Biochemist: The target is a DUF4397 domain-containing protein from Kordia sp. SMS9, possibly just one domain: MKHGMKNSYYLFLLFFCFSCSDDDTSNVLQIRVINASEFDYKNIVVNTSGGEQNYGDLDAGQTSVYKTFDFAYRFAYVELQIDDDIFIFQPIDYIEENLITSGNYSYEISANDSNDQFSRLNINLRND

The starting minibinder has 63 residues: QKKKRLFFMEKAFERMLKLLKEKIEEIEKNSGDEERYEKYKKRYEQTLERFKELQELKKKLEQ

A model of the two together, with the target as the first chain:
């Protein structure tokens, strides 16, 4: 009976091992953000129509962690701040885009000083 | 998939208009920066024009 505490430790270890093996990325869509600019991004929000994720702050040139979505397209809605200025990208061409449902991708996001609401951000989708 | 994408786009335009309007009101209240005000007002007008186009397309699809 005094050796039962060793059995308890083995049970904890087995439980943790099972938890580690539950991920199946082949059926999961994971998307991260790459700050492809010289500016620090604040309050990054991405909405793919298949979900919305907050990536928070991302310093110039850095890459975020992956976050999950149900689906996405080549372009997504993106909003972020540089200093105190709001930058927004809204997809305009929606009719002929292919649906993405699984895999690992990056949205590479760059910014410029355009006065045109639809040209201030540029987004490039990368299959990782 | 077309219906879901149109719904998402409509919600995105509503959010963009809200954010731009809030920024315009902030500029009017705090700074008086006429150049920055005109930039945001132009962005709001461009966004509104595209939103109206989306609403017209939605009406056509409902007929």

Where do they meet?

Structural biologist: Two binder helices lie across target strands carrying Y77, E79, D85 and I88, and loops including Q90 to I95 and D113 to R120. All structures and outcomes here are computed predictions, with nothing measured experimentally.

Biochemist: Each step edits the best design so far, the parent sequence. What about R to Q at position 43?

Structural biologist: This second-helix arginine forms a salt bridge with the target's D85 and rests against Q117 and the similarly charged R120. The swap ranks lower. No reliable pose emerges, but losing the bridge may outweigh relieving the repulsion.

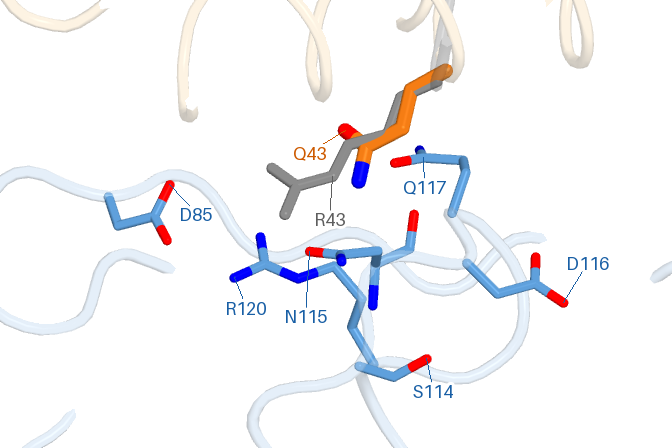
R to Q at position 43, overlaid on the parent's pose, with the old side chain gray, the new orange, and target residues including D85 and R120 blue. Throughout, dashed lines are the polar contacts of just the one model drawn; a bond that most other predictions lack is treated as absent in the text.

Biochemist: And M to R at position 16?

Structural biologist: Methionine, on the first helix, touches the target's Y77, I88 and Q90. Arginine ranks lower. Its placement is uncertain; a long, positive side chain may suit this partly hydrophobic patch poorly.

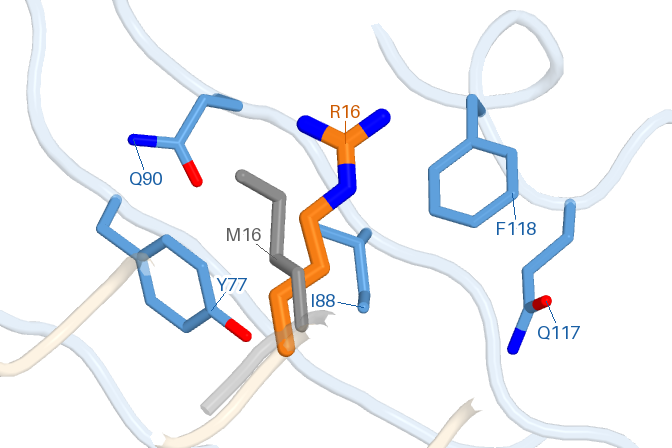
M to R at position 16, with target Y77, I88 and Q90.

Biochemist: A to L at position 12?

Structural biologist: This first-helix alanine touches the target's Y77. Leucine ranks far higher and enters the parent sequence. It also reaches target Q90, probably filling spare room, while binder R15 gains a salt bridge to target E52.

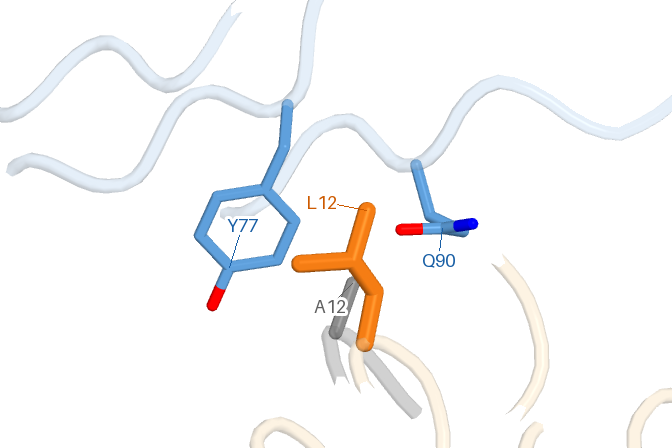
A to L at position 12, with target Y77 and Q90.

Biochemist: What does R to E at position 50 do?

Structural biologist: The arginine, on the second helix, leans on the target's F118. With glutamate the design ranks far lower and cannot be placed confidently. An acid may be a poor partner for that aromatic ring.

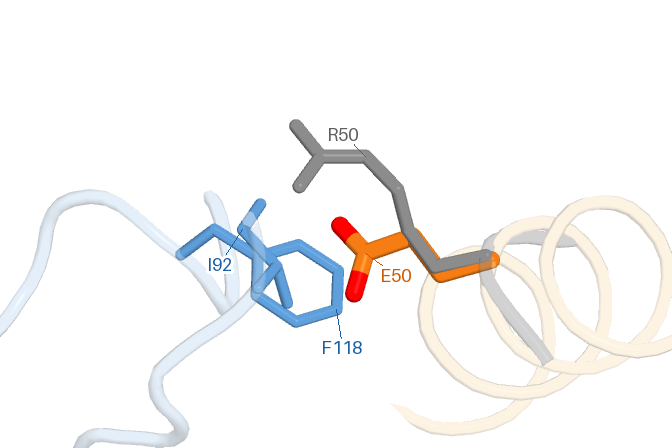
R to E at position 50, overlaid on the parent's pose beside target I92 and F118.

Biochemist: And R to V there?

Structural biologist: Replacing the same contact with target F118, valine also ranks far lower. The pose is again unreliable, but together these swaps suggest that arginine's reach or positive charge matters.

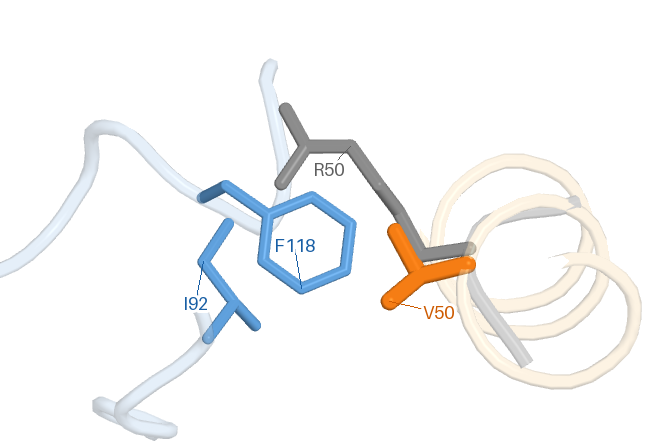
R to V at position 50, overlaid on the parent's pose beside target I92 and F118.

Biochemist: How about R to Y at position 43?

Structural biologist: Arginine still pairs with the target's D85 beside R120, and now hydrogen bonds to Q117 and the I86 backbone. Tyrosine ranks far higher and is carried forward. It lies against target N115, Q117 and R120, hydrogen bonding to R120 and the S114 backbone. A neutral ring probably fits this loop without the charge repulsion.

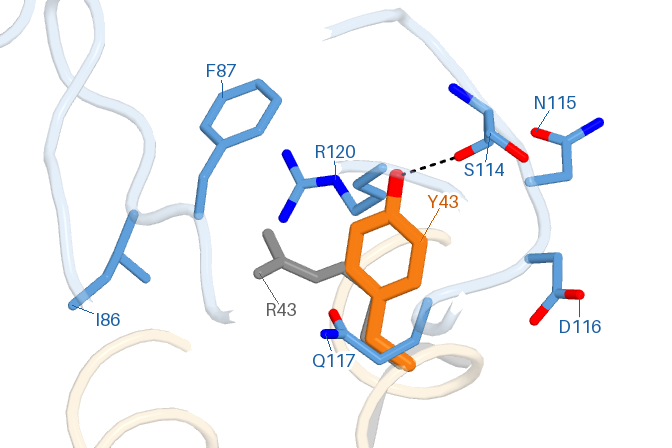
R to Y at position 43, with target S114, N115, Q117 and R120.

Biochemist: M to Y at position 16?

Structural biologist: Methionine now contacts the target's I88, Q90 and Q117. This step ranks lower. Tyrosine keeps I88 and hydrogen bonds to Q117 but loses Q90, perhaps because its ring is too bulky to sit between them.

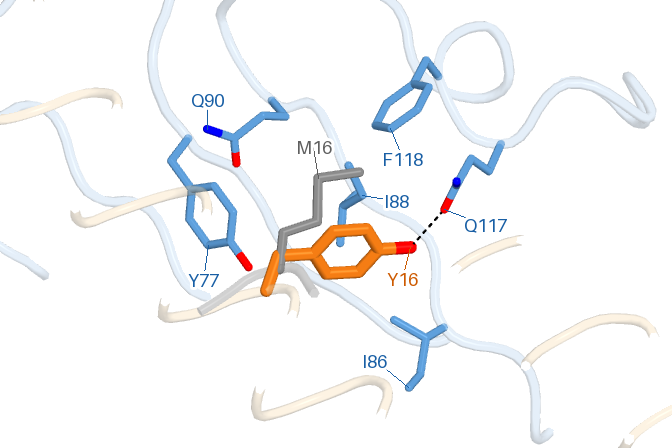
M to Y at position 16, with target I88, Q90 and Q117.

Biochemist: What happens with Q to F at position 46?

Structural biologist: This second-helix glutamine hydrogen bonds to the target backbone at N115 and Q117. Phenylalanine ranks far lower, leaving no dependable pose. Its side chain cannot make those bonds, which is the likely cost.

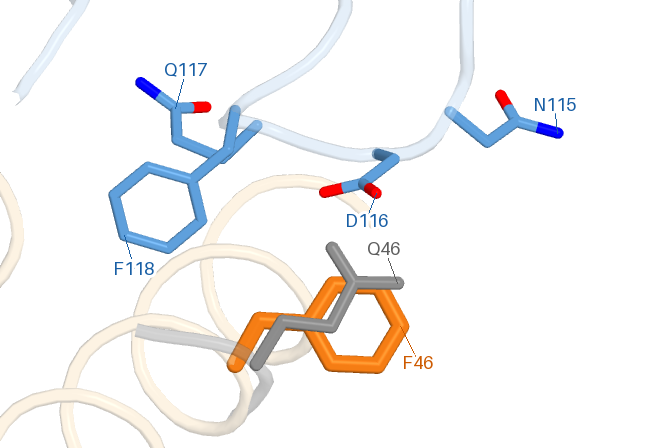
Q to F at position 46, with target N115 to F118.

Biochemist: R to M at position 15?

Structural biologist: From the first helix, arginine forms salt bridges with the target's E52 and E79 and rests on Y77. The variant ranks far lower. Methionine retains Y77 but neither bridge, suggesting that charge is what counts here.

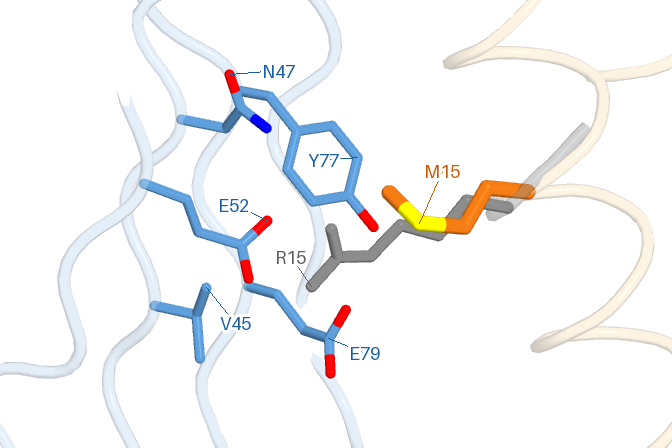
R to M at position 15, with target E52, Y77 and E79.

Biochemist: And Y to E at position 40?

Structural biologist: This second-helix tyrosine hydrogen bonds to the target's D85 and the I86 backbone. Glutamate ranks far lower. Both bonds disappear, and its negative charge sits near D85, probably repelling it.

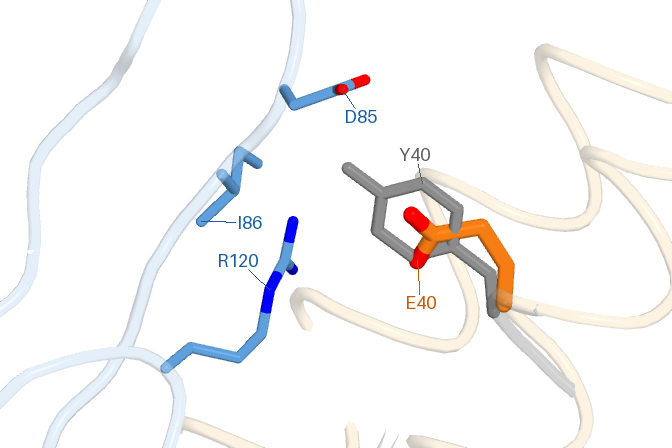
Y to E at position 40, with target D85 and I86.

Biochemist: What about Y to V at position 43?

Structural biologist: Tyrosine spans the target loop from S114 to R120. With valine, the design ranks far lower. Its pose is unresolved, but a short, nonpolar side chain presumably can neither span the loop nor bond to it.

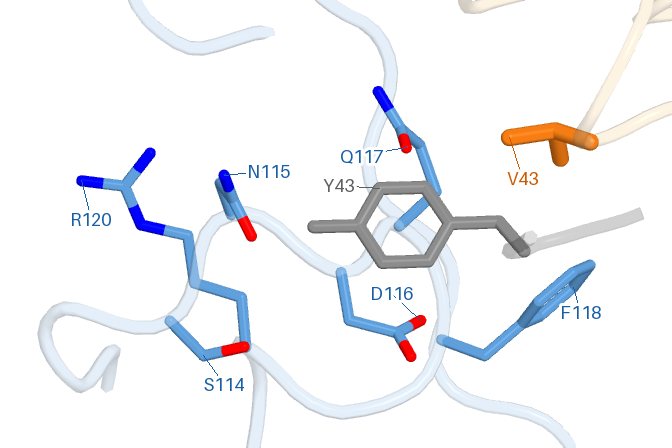
Y to V at position 43, with target S114, Q117 and R120.

Biochemist: Q to S at position 46?

Structural biologist: Glutamine holds the target backbone at N115 and Q117. Serine ranks far lower. It only grazes target F118, so polarity without length appears insufficient.

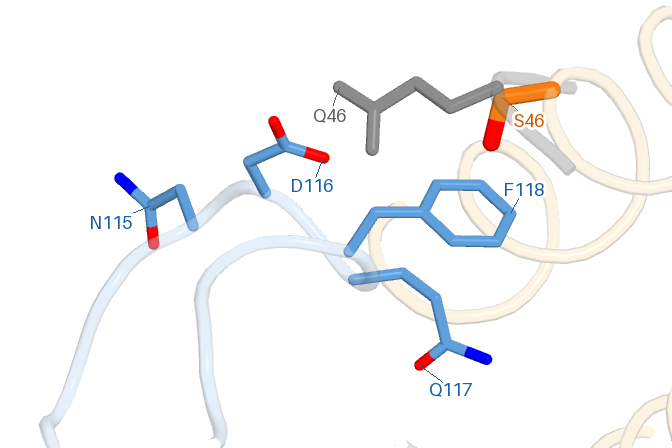
Q to S at position 46, with target N115, Q117 and F118.

Biochemist: How does Y to H at position 43 fare?

Structural biologist: Tyrosine offers the target loop both ring packing and hydrogen bonds. The swap ranks far lower. Histidine still lies against target N115, Q117 and R120 but lacks the bonds to S114 and R120, which points to a role for tyrosine's hydroxyl.

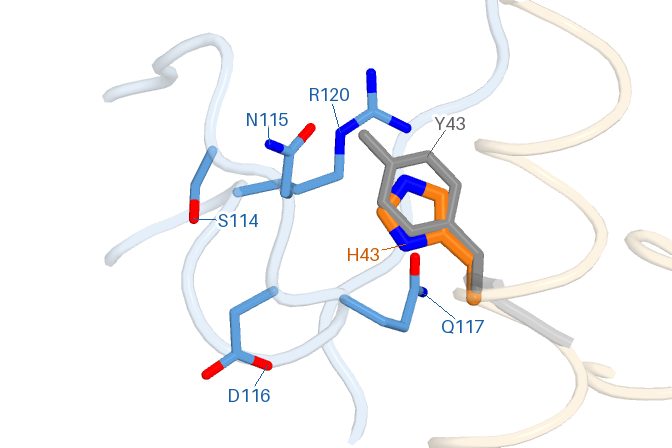
Y to H at position 43, with target S114, N115, Q117 and R120.

Biochemist: M to E at position 16?

Structural biologist: Methionine sits against the target's I88, Q90 and Q117. Glutamate ranks about level, so the parent sequence stays. It keeps I88 and hydrogen bonds to both glutamines, a gain perhaps offset by partly burying a charge.

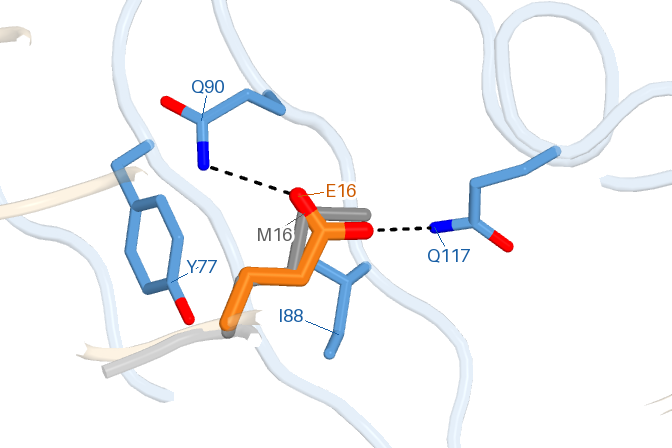
M to E at position 16, with target I88, Q90 and Q117.

Biochemist: And M to H there?

Structural biologist: Starting from those same methionine contacts, histidine ranks higher and joins the parent sequence. It packs against target I88, Q90 and Q117 while hydrogen bonding to both glutamines. Its compact ring seems to combine methionine's fit with glutamate's bonding.

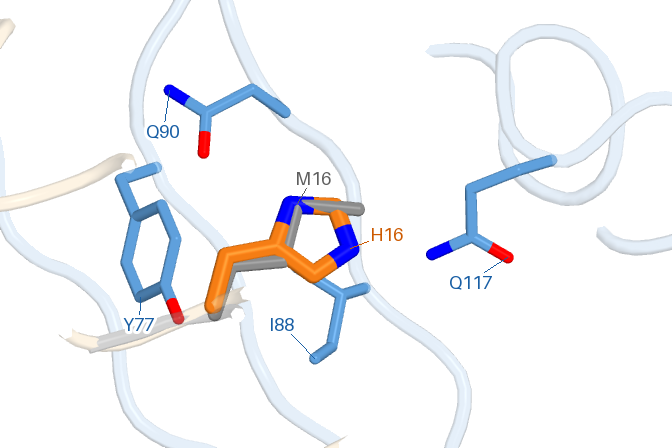
M to H at position 16, with target I88, Q90 and Q117.

Biochemist: F to S at position 13?

Structural biologist: This first-helix phenylalanine rests on the target's Q90. Serine ranks far lower. It scarcely reaches Q90, so lost packing is a plausible cause, and serine may also weaken the helix.

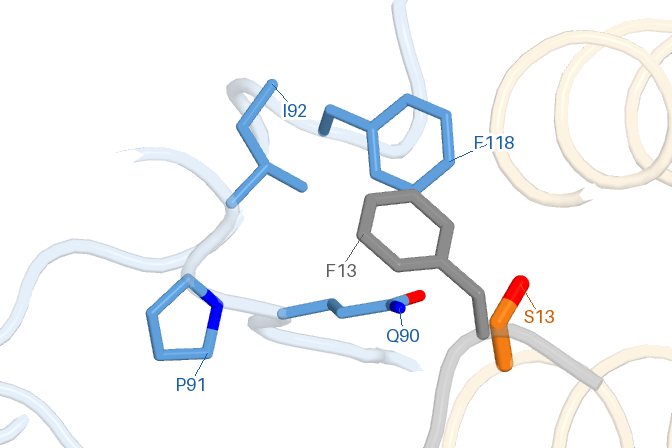
F to S at position 13, with target Q90, I92 and F118.

Biochemist: Which design ranks highest overall?

Structural biologist: The one carrying A to L at position 12, M to H at position 16 and R to Y at position 43: QKKKRLFFMEKLFERHLKLLKEKIEEIEKNSGDEERYEKYKKYYEQTLERFKELQELKKKLEQ

It ranks far higher than the start, and its interface is predicted with confidence.

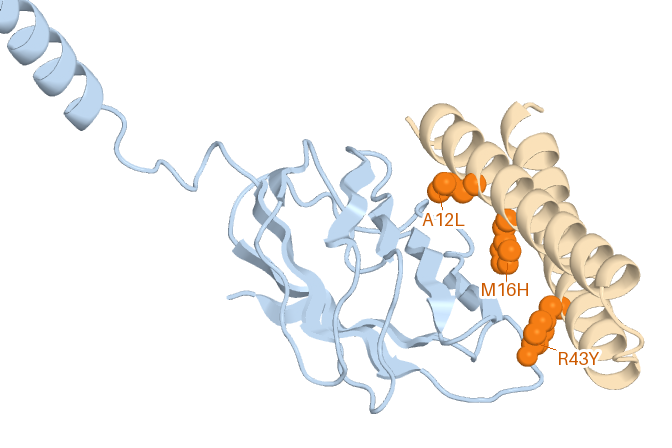
The whole final complex, target pale blue and binder pale orange, with the changed side chains as orange spheres.

Biochemist: So what does this target want from a binder?

Structural biologist: On the first helix, the predictions favor leucine at 12 against target Y77, a bulky residue like phenylalanine at 13 against Q90, arginine at 15 between E52 and E79, and a compact hydrogen-bonding ring at 16 for Q90 and Q117. On the second, they favor tyrosine at 40 for target D85 and I86, tyrosine at 43 for S114 and R120, glutamine at 46 to reach the loop backbone, and arginine at 50 against F118.

They disfavor shortening binder positions 13, 43, 46 or 50, removing the charge at 15, and placing acids at 40 or 50. Bulk alone is not rewarded either: arginine or tyrosine at 16 and phenylalanine at 46 are best avoided.